# Side-chain swaps in a minibinder for a RimJ/RimL acetyltransferase

Our target was a RimJ/RimL family protein N-acetyltransferase from Streptomycetaceae.

Target sequence: MNRRLPILSTARLQLLRLEHQDLDAVAAIHGDPETNRYNPDGAASFETCERWLGTWTGDWEREGFGYFGVVTAEAPDHVIGVAGLKAATIRMPGEASFRALNLYYRFRPTAWGRGYAAEAAGAALDHVRALRPDLPVCALIRADNAPSRRLAERLGLRENGEVDAAGRRVHLLTY

The site combined target strands, an aromatic patch around W52 and Y104, and loops carrying R91 and A166. We began with a 65-residue minibinder.

Starting binder: MEIKLFLRNSKEGFKVNLEIDGKETTFETKSKDKLVEFLKSKGLYELSKDELEKGKDVFLDFRVI

Predicted starting complex, target first:
Amino acid sequence: MNRRLPILSTARLQLLRLEHQDLDAVAAIHGDPETNRYNPDGAASFETCERWLGTWTGDWEREGFGYFGVVTAEAPDHVIGVAGLKAATIRMPGEASFRALNLYYRFRPTAWGRGYAAEAAGAALDHVRALRPDLPVCALIRADNAPSRRLAERLGLRENGEVDAAGRRVHLLTY
Amino acid sequence: MEIKLFLRNSKEGFKVNLEIDGKETTFETKSKDKLVEFLKSKGLYELSKDELEKGKDVFLDFRVI
């Protein structure tokens, strides 16, 4: 059994650099109907998750940060979620596009209600903001995804505009 | 949902490289009307409109929760 050293640790969690070995977990998280409740195109296919993971591992190599696989200290081989930030180019309504740190999180339904997403995303935010203090932080959250908006608000982000993207209204949240 | 859009606006016309959740599309046209029609069909016109009206390239790369 190959154990990876975490990039970050919190009271209950270890945040691991995502690697190709995490594909089954990434596919389970993103293929679950409950985690796709607000996604009009439904769950991601295994092939889509494979392409994403290839991109995400490449982003780690280029940037030195990216999305984490999240495990509990008690079950370090069981990835329960994805959380992290990636450099992105986005747009605010009425403004030109800009570079930002784009927050993302998604957790297995079995991991919900435990404060894990806030704990993991908070640690990732603190870490990456220290690496790239030159970039603002944002999250783009579907307007009907109230749970995810509330989580971003608990992390200190506030609604700062709306955009239509790929047929859905999306809220832009920033500090 | 993960969106990557690169739209080059040049004298030779418009060239679009689009990826939505890993699904890649390329599109080329010399017609602004056809470009607008394509972007509307993908729900990306409002995100692209201001730069297009200014004759600029459009680059977007982001992920939605």

All structures and binding outcomes here were computed, and none was measured experimentally. Each variant was compared with its parent, the best design up to that point. Swapped positions always belong to the binder, and the residues they touch belong to the target.

## L to E at position 47, V to D at position 64

In the binder's second helix, L47 rested against V163 and A165; in its final strand, V64 met L140, I141 and V170. This variant was a poorer predicted binder. Both new carboxylates paired with R168, but E47 also approached the negative D164. The salt bridges probably could not replace the lost nonpolar packing.

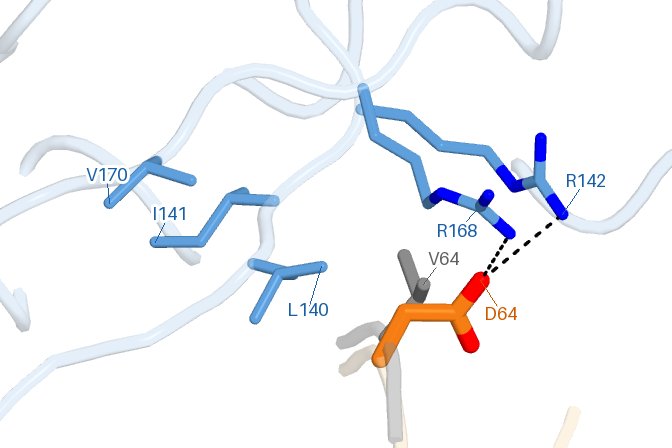
V to D at position 64 near target L140, R168 and V170, with the old side chain gray, the new one orange and the target blue. Here and below, any dashes link polar atoms that lie close in one sampled model; the text goes by what most predictions agree on, which may be fewer bonds.

## D to E at position 61, V to I at position 64

D61 paired its backbone with T89, and V64 lay against L140, I141 and V170. The swaps were predicted to be neutral. E61 kept the pairing, and I64 still touched L140 and V170, suggesting room for a slightly larger hydrophobe.

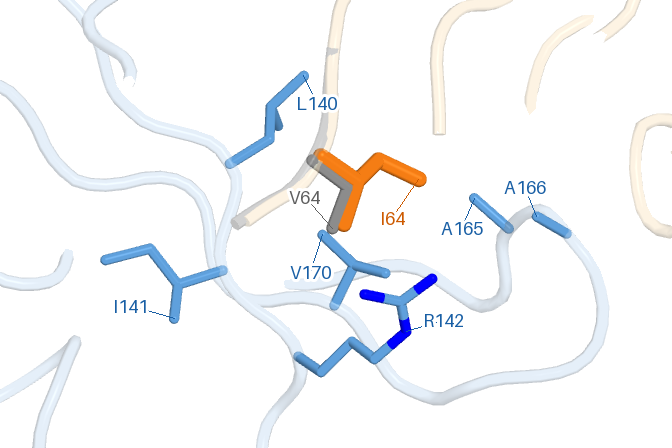
V to I at position 64, with target L140, I141, R142 and V170.

## D to G at position 21

D21, in a binder loop, leaned on W52. Predicted affinity was essentially unchanged. Glycine only grazed that ring, but binder E19 picked up R51 and W52, perhaps compensating.

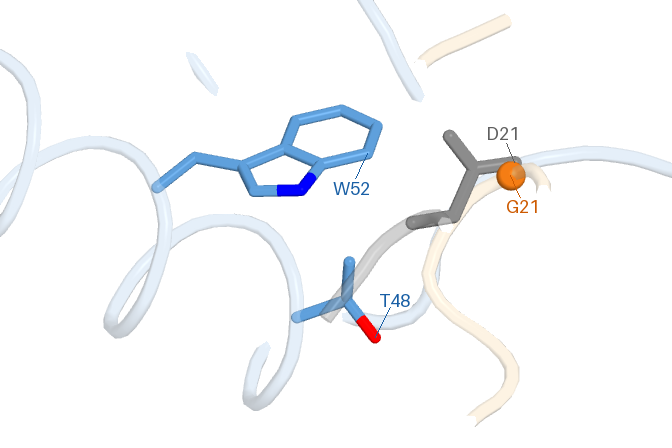
D to G at position 21, beside target T48 and W52.

## D to H at position 61, V to F at position 64

Again the old residues supplied the T89 pairing and the packing around L140. Predicted binding held steady. H61 preserved the backbone bond, which needs no particular side chain, while F64 spread to A165 and A166 without evident benefit.

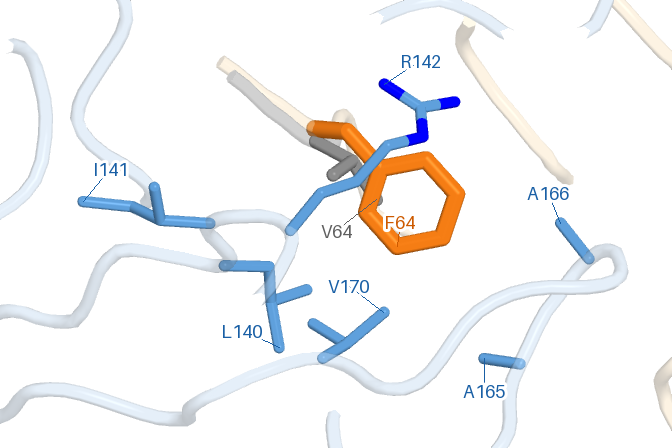
V to F at position 64, among target L140, A165, A166 and V170.

## I to W at position 3

I3, in the binder's first strand, only brushed A165 and A166. The swap was predicted to be strongly deleterious. No reliable pose emerged; the indole may have crowded the target loop or disturbed the binder's fold.

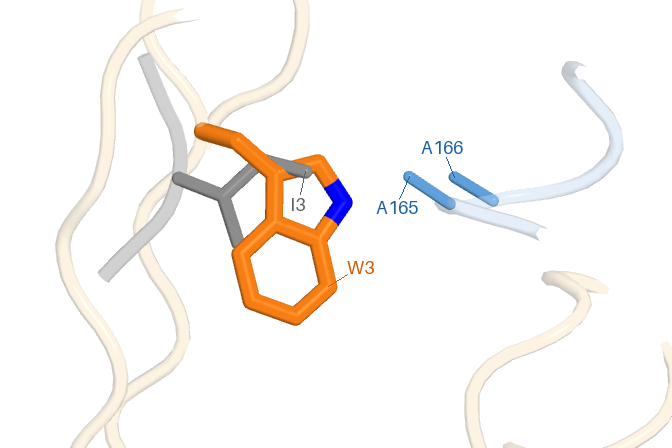
I to W at position 3, near target A165 and A166.

## E to D at position 2, R to H at position 63

Binder E2 engaged W52 and K86, while R63 lay among W52, W56, Y67 and Y104. The pair was computed to be neutral. D2 retained the K86 salt bridge, and H63 kept most of the aromatic packing and hydrogen-bonded to Y67. Another flat, polar group apparently sufficed.

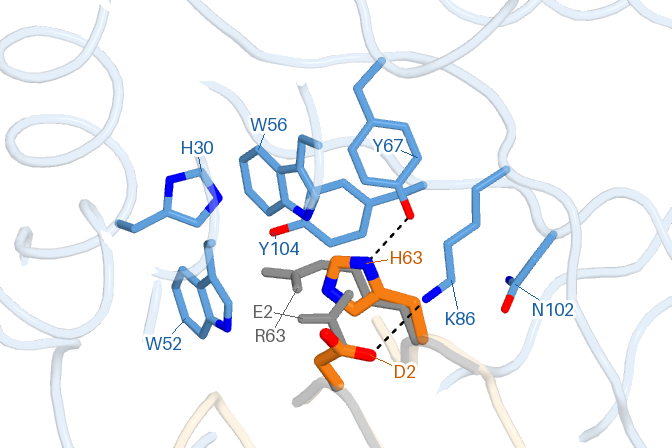
R to H at position 63 and E to D at position 2, with target W52, W56, Y67, K86 and Y104.

## E to N at position 51

E51, in the second helix, formed a salt bridge with R91. Predicted affinity barely moved. N51 hydrogen-bonded to the same arginine, so the charge seemed dispensable.

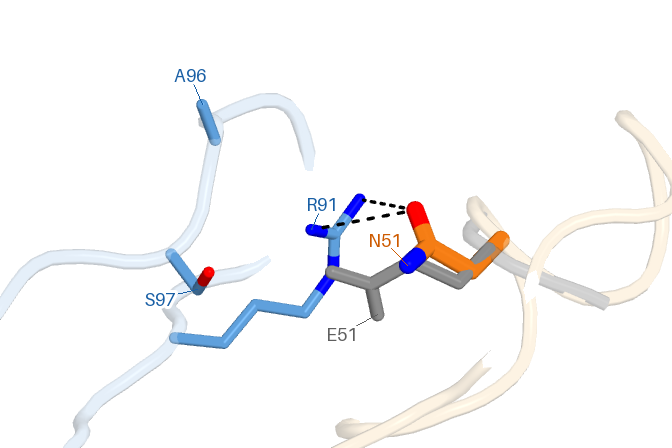
E to N at position 51, beside target R91.

## F to M at position 62

F62, in the final strand, touched I90, L140 and A165. This swap was predicted to improve binding, and the variant became the parent. M62 kept I90 and L140 but let go of A165. The contacts did not explain the gain, though a flexible side chain may have fitted more comfortably than a ring.

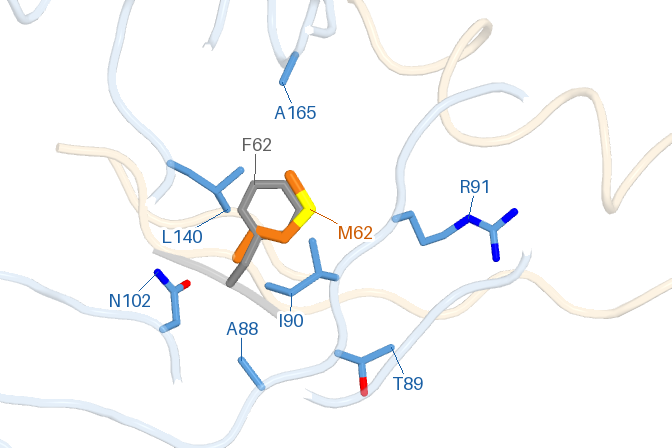
F to M at position 62, with target I90, L140 and A165.

## L to D at position 60, D to M at position 61

L60 lay against R91, and D61 paired with T89. Together the swaps were computed to be highly unfavorable, and the binder could not be placed with confidence. Because position 61 had tolerated other residues, I would suspect the charge at 60, but neither swap was tested alone.

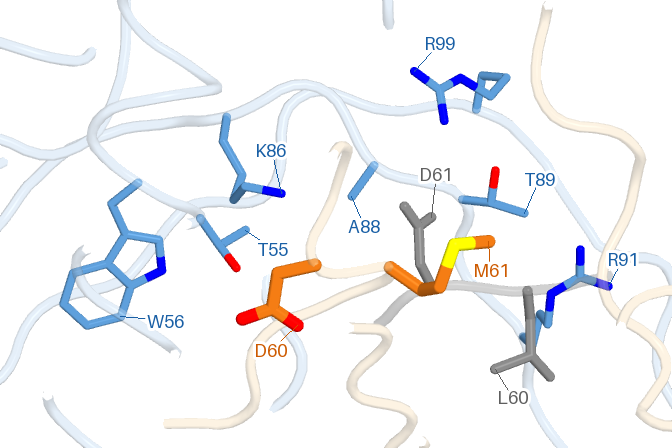
D to M at position 61 and L to D at position 60, near target T89 and R91.

## K to G at position 42, L to K at position 47

K42, in the first helix, skimmed A166 and G167; L47 nestled against R91, V163 and A165. Predicted affinity was far lower, with no dependable model of the complex. Glycine may have loosened the helix, or lysine may have suited this partly nonpolar spot beside an arginine poorly.

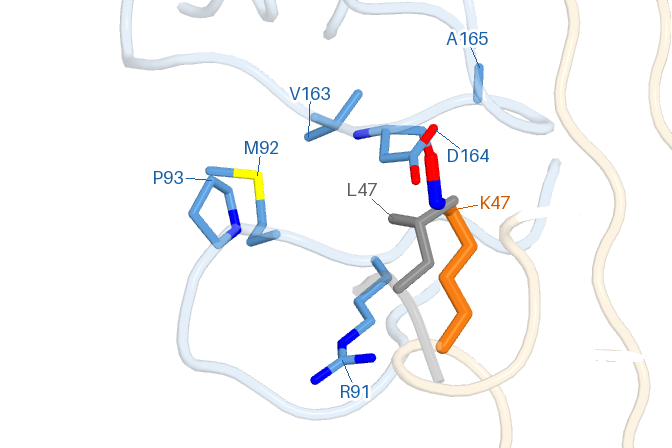
L to K at position 47, with target R91, V163 and A165.

## E to Y at position 46

E46, in the second helix, hardly reached P93. The swap was predicted to impair binding. Y46 touched R91, P93, V163 and D164, but binder L47 lost V163, A165 and its backbone bond to R91. The ring seemed to gain contacts at its neighbor's expense.

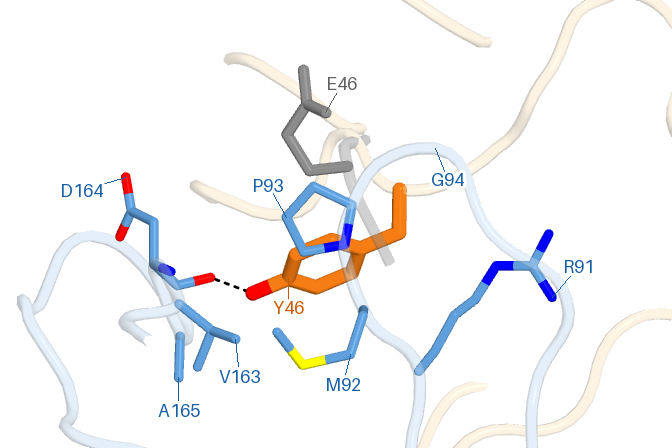
E to Y at position 46 near target R91, P93, V163 and D164, with the old binder laid onto the new pose.

## D to N at position 21, G to M at position 22

In the parent, D21 touched W52 and sat near the like-charged D41, while G22 offered a backbone bond to R51. The result was a better predicted binder, and both swaps were carried forward. N21 removed the charge, and M22 kept the bond while settling against T48, R51 and W52. Either could have helped, although losing D21 had earlier been neutral.

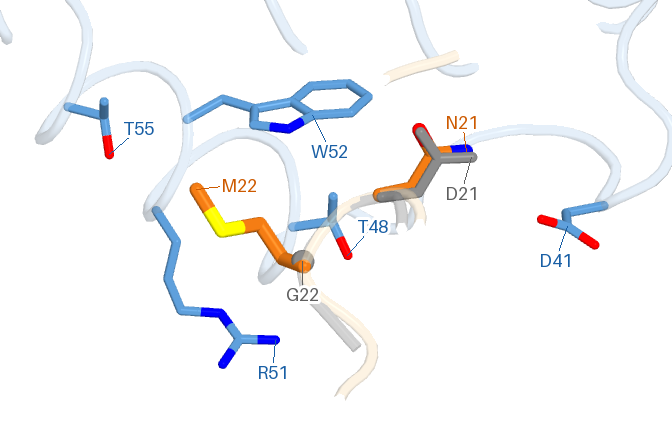
G to M at position 22 and D to N at position 21, with target D41, T48, R51 and W52.

## K to A at position 42, I to V at position 65

K42 was peripheral, whereas the terminal I65 packed against Y104, Y105 and I141 and made backbone bonds to L140 and R142. Predicted affinity was lower. A42 stayed peripheral, and V65 lost the R142 bond, perhaps because a shorter side chain seated the terminus less well.

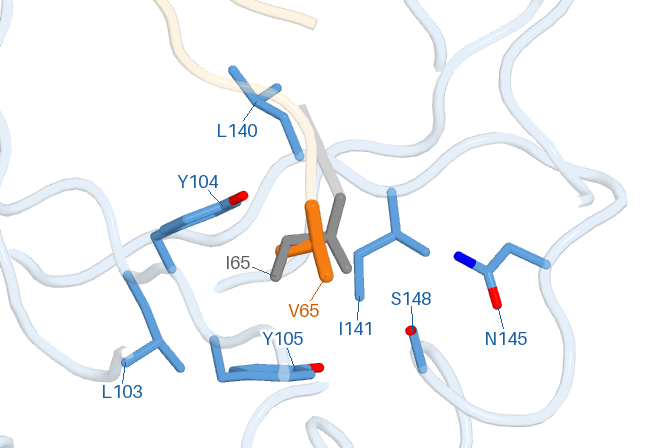
I to V at position 65, among target Y104, Y105, L140 and I141.

## D to Q at position 61, I to N at position 65

D61 touched A88 and bonded to T89; I65 sat against Y104, Y105 and I141. These swaps were predicted to impair binding severely. Q61 kept only the backbone pairing. N65 found hydrogen bonds to the L103 and Y105 backbone but lost I141, plausibly a poor trade in a hydrophobic pocket.

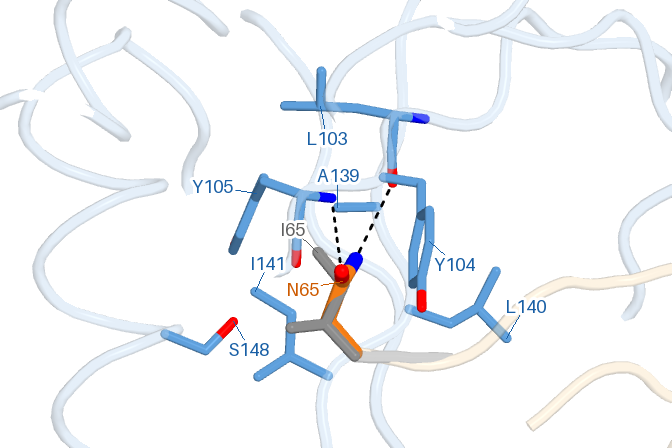
I to N at position 65, with target L103, Y104, Y105 and I141.

## E to V at position 51, I to W at position 65

E51 paired with R91, and I65 occupied the pocket beside Y105. This was a much poorer predicted binder, with no trustworthy pose. Tryptophan may have overfilled the pocket, although valine, a weak helix former, could also have contributed.

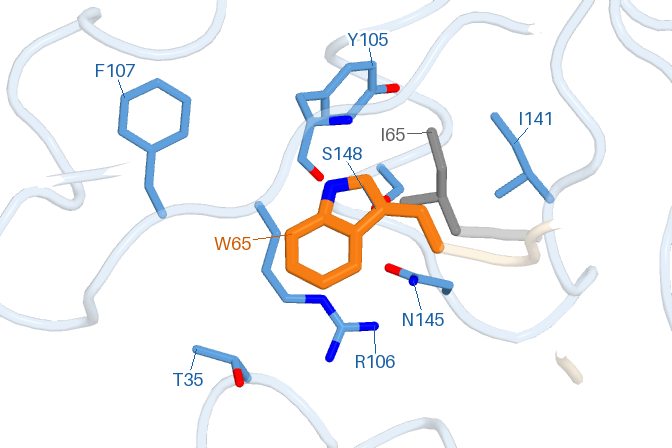
I to W at position 65, near target Y105, F107 and I141.

## L to M at position 44, E to A at position 51

L44, in the second helix, just grazed A166, while E51 held its salt bridge to R91. The combination was predicted to be beneficial and became the parent. M44 packed against A165 and A166, and A51 largely released R91. Better packing or alanine's helix preference might have been responsible.

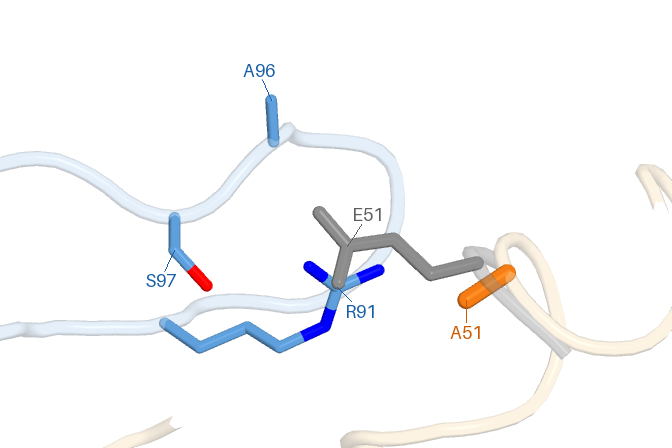
E to A at position 51, with target R91, A96 and S97.

## M to E at position 44

M44 covered A165 and A166. Replacing it was computed to be unfavorable. E44 formed a salt bridge with R168, but the alanine contacts vanished, as did binder G43's backbone bond to A166. That loop apparently preferred a nonpolar partner.

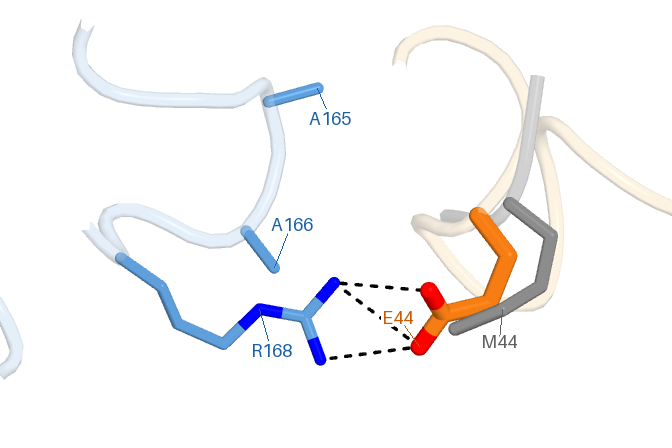
M to E at position 44, with target A165, A166 and R168.

## What the predictions favor

The best design carried N21, M22, M44, A51 and M62. It was a far better predicted binder than the start, with a confidently modelled interface.

Final binder: MEIKLFLRNSKEGFKVNLEINMKETTFETKSKDKLVEFLKSKGMYELSKDALEKGKDVFLDMRVI

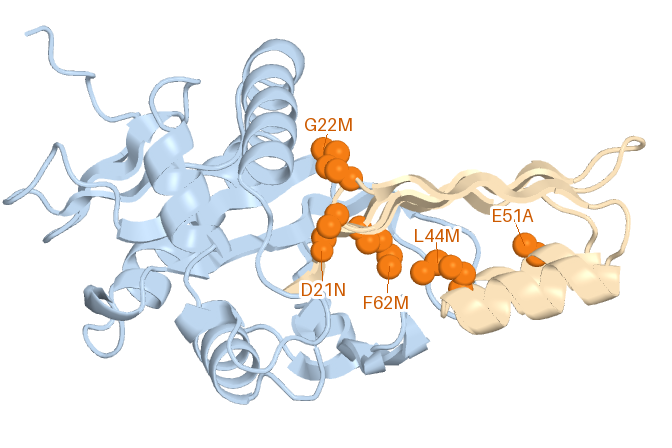
The whole final complex, target pale blue and binder pale orange, with side chains that differ from the start as orange spheres.

The predictions favored a binder whose final strand paired with target T89, L140 and R142. Along that strand, they supported methionine at 62, a flat polar group at 63, a hydrophobe at 64 and isoleucine at 65, though swaps at 63 through 65 never came alone. Around it, the preferred design placed methionine at 22 against target W52, and nonpolar residues at 44 and 47 against target A165. Binder positions 21, 51 and 61 did not appear to need an acid.

The models argued against tryptophan at binder position 3, tyrosine at 46 and, less certainly, charge at 47 or 60. They also disfavored trading hydrophobic packing for salt bridges to target R168.